# Substitutions in a nanobody directed at an OmpH family protein

The target was a bacterial outer membrane protein of the OmpH family. The site was mostly helical, combining nonpolar side chains with charged and polar ones.

Target sequence: MWLQSNAIPATVSPVFMKKSLSILFALTLAAPIAAFAQGTAKIGTVDMQRAFKEYNKTKEAEVKINDAKNAAKKEYDDRAEAYKRALDEINNLNKQLESPALSADKKTGMAKERDDKIANIKSMEREISDFRQTRERQLQEQLMRMREGIVKEITDVVMEKVKAKSLDFVLDKSGISINGVPVVLYAPDNIDFTNEIIDTLNKPGRATASTASNKKTAASASTTPAARAKP

Starting nanobody (VHH) sequence: QVQLQESGGGLVQPGGSLRLSCAASGRISSNALVSWFRQAPGKEREFVAVALLGSDVAFYADSVQGRFTVSRDDAKNTVYLQMNSLKPEDTAVYYCAIREGDRSSGDYDYWGQGTQVTVSS

Computed backbone of the complex, before any changes:
Amino acid sequence: MWLQSNAIPATVSPVFMKKSLSILFALTLAAPIAAFAQGTAKIGTVDMQRAFKEYNKTKEAEVKINDAKNAAKKEYDDRAEAYKRALDEINNLNKQLESPALSADKKTGMAKERDDKIANIKSMEREISDFRQTRERQLQEQLMRMREGIVKEITDVVMEKVKAKSLDFVLDKSGISINGVPVVLYAPDNIDFTNEIIDTLNKPGRATASTASNKKTAASASTTPAARAKP
Amino acid sequence: QVQLQESGGGLVQPGGSLRLSCAASGRISSNALVSWFRQAPGKEREFVAVALLGSDVAFYADSVQGRFTVSRDDAKNTVYLQMNSLKPEDTAVYYCAIREGDRSSGDYDYWGQGTQVTVSS
Repeated sequence: MWLQSNAIPATVSPVFMKKSLSILFALTLAAPIAAFAQGTAKIGTVDMQRAFKEYNKTKEAEVKINDAKNAAKKEYDDRAEAYKRALDEINNLNKQLESPALSADKKTGMAKERDDKIANIKSMEREISDFRQTRERQLQEQLMRMREGIVKEITDVVMEKVKAKSLDFVLDKSGISINGVPVVLYAPDNIDFTNEIIDTLNKPGRATASTASNKKTAASASTTPAARAKP
Repeated sequence: QVQLQESGGGLVQPGGSLRLSCAASGRISSNALVSWFRQAPGKEREFVAVALLGSDVAFYADSVQGRFTVSRDDAKNTVYLQMNSLKPEDTAVYYCAIREGDRSSGDYDYWGQGTQVTVSS
């Protein structure tokens, strides 16, 4: 008397579940597999290095940096002239101290004045050195900010063309691998849109986001981001 | 992961010329900031020159202005320092450095090992 329970009244549940699953699986598997097998990727190439070099804003940045460099040089030259005048004062005191007509008290007073001026000269030397180093660093930071703004503008135009052309991938032809060889070993010329990017960037009257894309500092707030309505 | 390799240093007579190279063994931005520094024995490291890759922008320390020129080979991502009218005061180890990031400290991302330049009779 074992209840040899045939522990499978499961015939009701399994049959119903099987029918429902079979229908859903068949529809799902057929559609996705067919879609993947039919696709062809649309690929484009851009020479980002050439786009950077030929963008008019890169040339404008060169002018701006040159102007900042010349202003820094003028400030340095003014400080150097003040230092030269301070040296001349010390030299004049040294010549006066050689006079045999001076009293001992007068010589002591003039030597102290000279020594105080010598200490001031050393302070001026440190200030000139600090000014030069600070301006060199500031010019390098300005270069980096200008570069970052230019790269962003080029990248934004590339993304516009990706959307317009329905591209799946864009490769940078100027990319170099870790092994020192081009990342793009071959691409046919007809998929390259570098000239189109440069033409768009350099189009006369294009001022839409050129200054606004760099603005996050209060002092350099954009002059007005006028043309791109979409935030 | 980027390593910088300077080359072209050596011994030269006063008034002579050398050309230093800075080549990266790895990916660098095609518009990176590349600088040259030098350090003489017992002195602080000093700035020599900077170039913005992908442009004609470069500027120089006053001590080398008119004698040194930065140039580049875009195909190799290599920067050169042409040193003319060399003086004994130019004797130093020369380093290149590359800055690509927007790090707030102003530090350079990669540094080379240096190449010795010696100017003597």

Residues are numbered sequentially along each chain, without an antibody numbering scheme. All structures and binding outcomes here were predictions, with no measurements behind them. Each variant was made from, and compared with, the best design so far, called the parent.

1. G26E replaced a CDR1 glycine that only grazed target I178. It likely disfavored complex formation. The variant could not be placed reliably on the target, leaving its contacts unknown. Glycine permits backbone angles that strain other residues, which the loop may have needed.

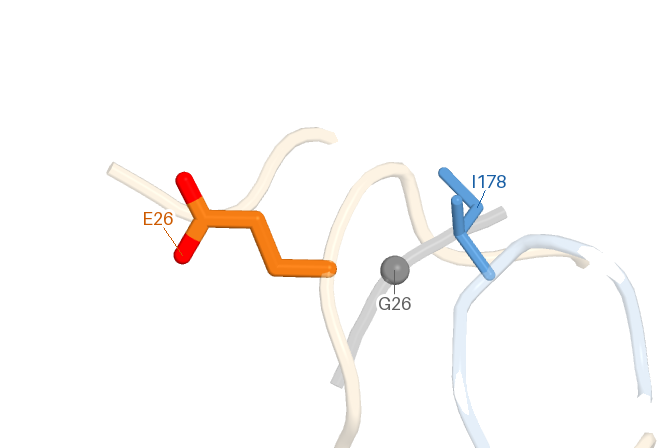
G26E beside target I178, with the old side chain gray, the new one orange and target residues blue. Here and below, any dashes link polar atoms that lie close in one sampled model; some don't hold up in repeat predictions, and the text doesn't count them.

2. In L33V/V57H, the CDR1 leucine had packed against target Q140 and L143, and the CDR2 valine against target E62, I65 and L143. The pair rendered the binder less potent in the prediction, and its binding geometry was uncertain. Shortening one side chain and making the other more polar may have loosened the cover over L143, though neither could be blamed individually.

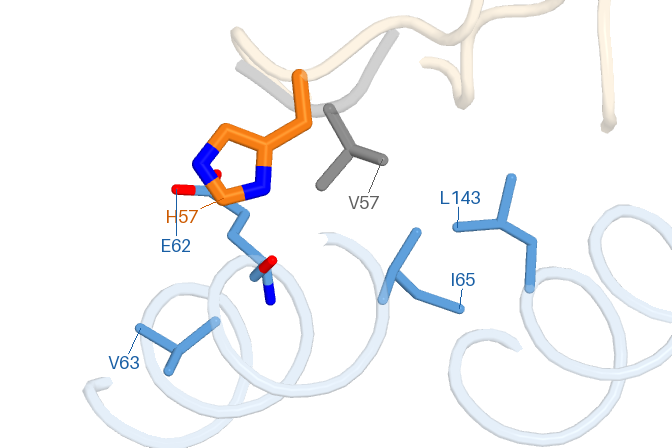
V57H, superimposed on the parent's pose, with target E62, I65 and L143.

3. F59L/G101L exchanged a CDR2 ring lying against target K69 and L143, and a CDR3 glycine at the fringe of target M144 and E148. The model expected binding to fall. With no dependable pose, this variant alone could not show which substitution was responsible.

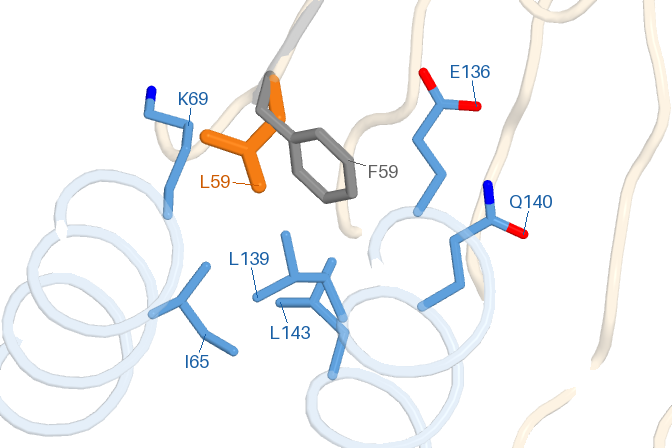
F59L, overlaid on the parent's pose, with target I65, K69, L139 and L143.

4. N31Q/A32W altered neighbors in CDR1. The asparagine had packed on target F52 and R147 and hydrogen-bonded to R147, which the alanine scarcely reached. The pair likely disfavored complex formation, and its placement was unresolved. A longer amide might have missed its hydrogen bond, or the tryptophan might have lacked room.

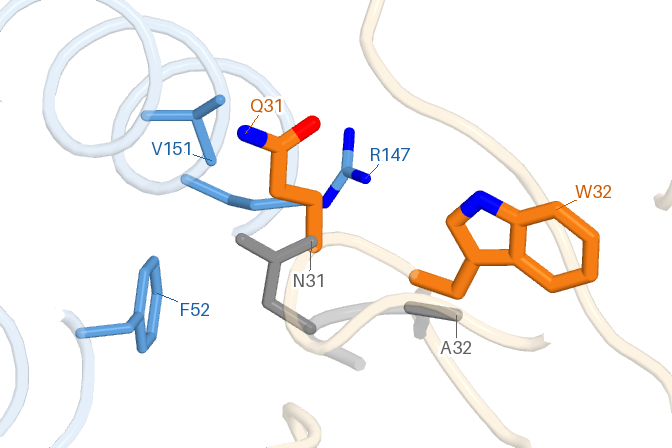
N31Q/A32W, superimposed on the parent's pose, with target F52, R147 and V151.

5. F59L, on its own, replaced the ring that met target K69 and L143. It rendered the binder more potent in the prediction and was carried forward. The leucine packed against target I65 and L139, suggesting that a branched aliphatic side chain fitted this nonpolar patch better. The gain came despite lost contacts elsewhere, including a salt bridge from binder R99 to target E141. It also implicated G101L in the result of variant 3.

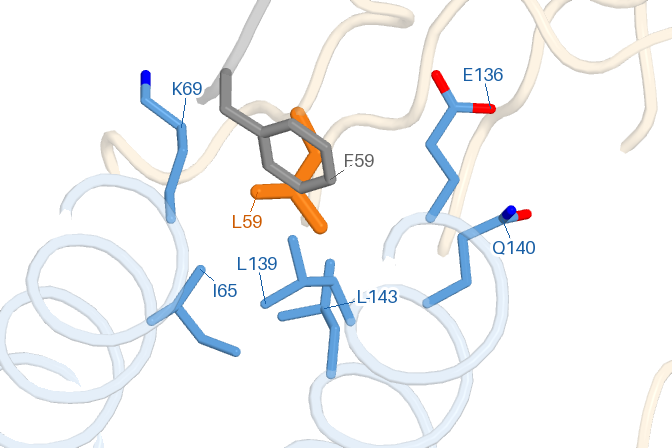
F59L among target I65, K69, L139 and L143.

6. G54F put a ring in place of a CDR2 glycine that lightly brushed target F52, K53 and T58. The model expected binding to fall sharply and gave no trustworthy pose. The loop probably ran too close to the target helix for such bulk, or depended on glycine to turn.

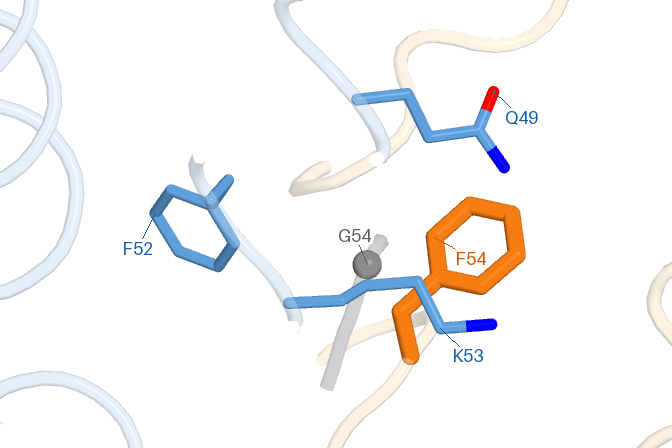
G54F near target Q49, F52 and K53.

7. S55L changed the next CDR2 residue, which rested against target E62. The substitution likely disfavored complex formation by a wide margin, and no clear binding mode emerged. A small hydroxyl-bearing side chain plausibly suited the neighboring carboxylate better than a larger hydrocarbon did.

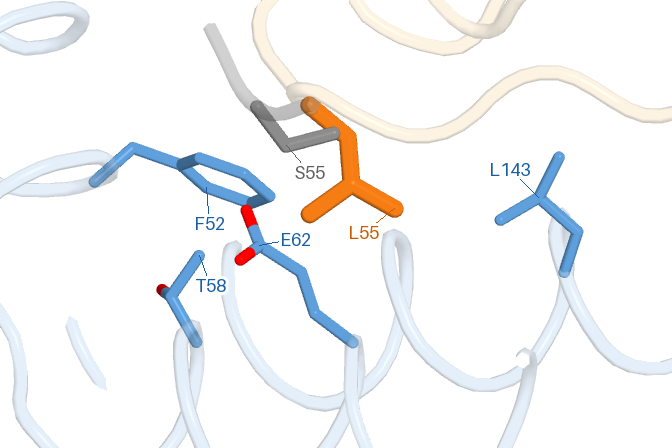
S55L with target F52, T58, E62 and L143.

8. N31F replaced the asparagine that touched target F52 and hydrogen-bonded to R147 through both side chain and backbone. It rendered the binder neither more nor less potent in the prediction, so the parent stayed. The ring packed on target M48, Q49, F52 and R147. The pose shifted, gaining salt bridges to target K69 and E141 while binder S55 and D56 lost touch with target E62. These gains apparently offset the lost hydrogen bonds.

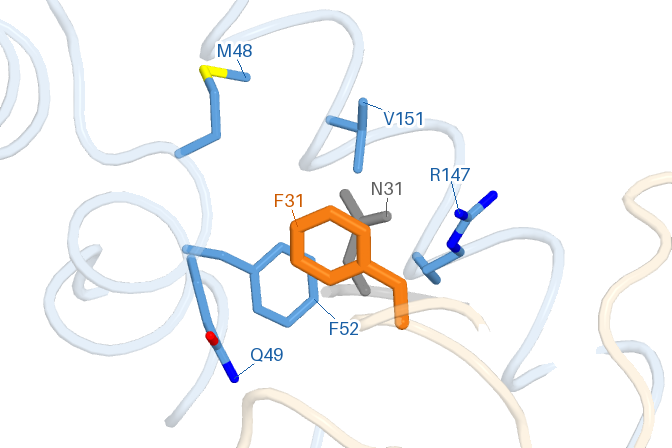
N31F among target M48, Q49, F52 and R147.

9. R99W replaced a CDR3 arginine that, in this parent, packed on target M144 and formed a salt bridge with E148. The model expected binding to rise greatly, and this variant became the parent. The tryptophan lay against both residues, while binder S29 and Y108 regained hydrogen bonds to target R147 and Q140, respectively. Covering methionine with a broad ring was probably worth more than the ion pair.

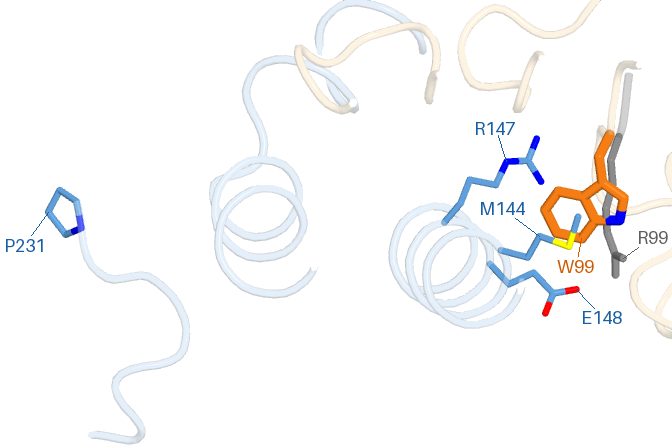
R99W with target M144, R147 and E148.

10. In V57I/E100Q, the valine had touched target E62 and L143, and the CDR3 glutamate had hydrogen-bonded through its backbone to target R147. The pair likely favored complex formation, and both were kept. I57 added packing on target A61, Q100 preserved the backbone bond, and binder W99 now also met R147. Fuller packing or removal of a negative charge near target E148 could have helped, but the two were not tested separately.

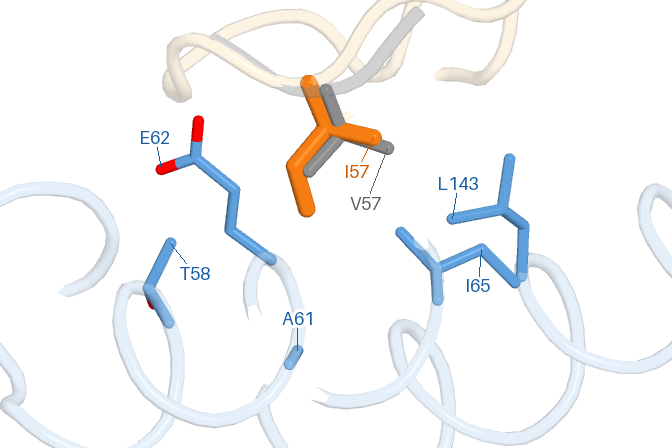
V57I with target A61, E62, I65 and L143.

11. V50Y/I57N changed two CDR2 residues that packed on target L143, the isoleucine also touching A61 and E62. The pair rendered the binder far less potent in the prediction, with no reliable pose. Tyrosine may have crowded the interface, or asparagine may have been too polar for this patch. As in variant 2, a polar residue at 57 came with a second change, leaving the cause open.

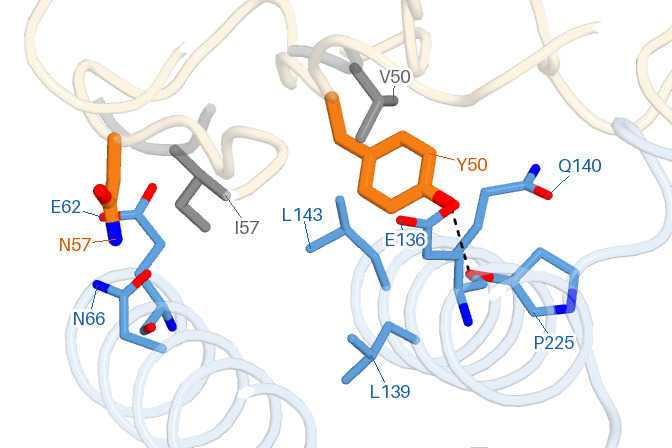
V50Y/I57N with target E62, L139, Q140 and L143.

12. Y108S shortened a CDR3 tyrosine that hydrogen-bonded to target Q140 and packed on Q140 and M144. The model expected binding to fall. The serine made no lasting contact with the target, presumably because it kept a hydroxyl but lacked the ring's reach and surface.

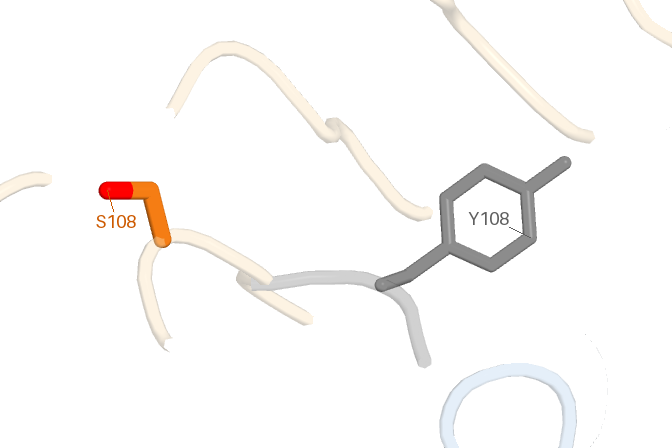
Y108S, with the parent laid onto the variant's pose and no target residue close enough to be drawn.

13. L53Y/L59P replaced two CDR2 leucines, the first marginally touching target F52 and the second packing on target L139. The pair likely disfavored complex formation strongly, and its position on the target was uncertain. Proline, lacking a backbone NH, could have distorted the strand, although crowding by tyrosine was also possible.

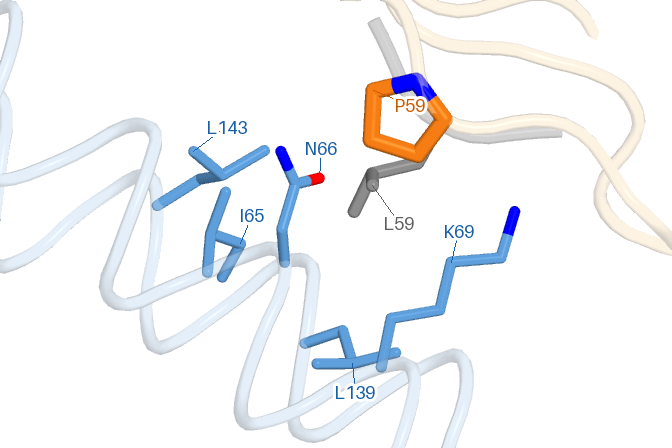
L59P, overlaid on the parent's pose, with target I65, L139 and L143.

14. L52R replaced the CDR2 leucine that packed on target F52 and R147. It rendered the binder much less potent in the prediction, and no convincing pose was found. Exchanging nonpolar packing for a positive charge beside the target's own arginine was the probable cost.

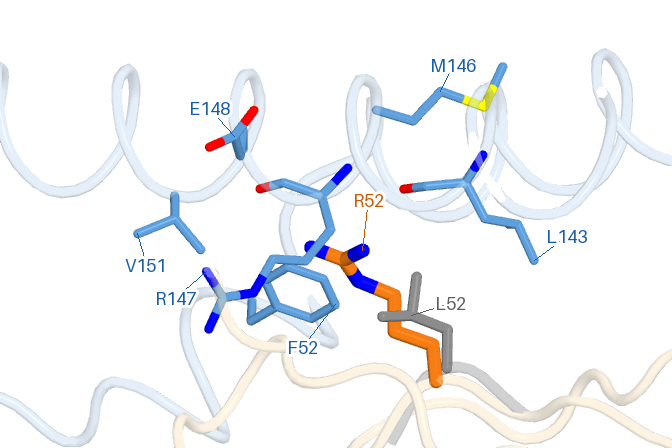
L52R, superimposed on the parent's pose, with target F52, L143 and R147.

The best design was variant 10, carrying V57I/F59L/R99W/E100Q. It was predicted to bind far better than the starting nanobody, with a confidently modelled interface.

Final sequence: QVQLQESGGGLVQPGGSLRLSCAASGRISSNALVSWFRQAPGKEREFVAVALLGSDIALYADSVQGRFTVSRDDAKNTVYLQMNSLKPEDTAVYYCAIWQGDRSSGDYDYWGQGTQVTVSS

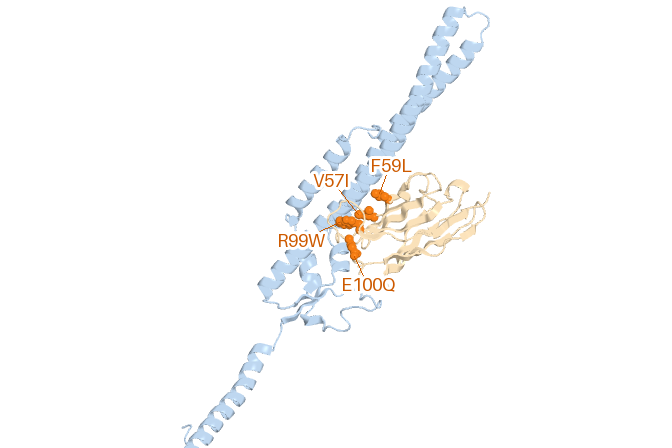
The final complex, with the target pale blue, the binder pale orange and side chains that differ from the start as orange spheres.

Against this target, the predictions favored nonpolar cover along the helical face from L139 to E148. Binder L33, V50 and I57 supplied aliphatic packing around target L143, leucine at 59 met L139, and leucine at 52 lay against target F52 and R147. Target M144 was best served by aromatic rings: tryptophan at binder 99, and tyrosine at 108, which also hydrogen-bonded to Q140. Target R147 took hydrogen bonds from binder S29, N31 and the backbone of Q100, although phenylalanine was tolerated at 31.

The predictions argued against large side chains at binder 54, 55 and probably 101, glutamate at 26, arginine at 52 and a short side chain at 108. Polar residues at 57 and proline at 59 were also suspect, though they were seen only alongside other substitutions.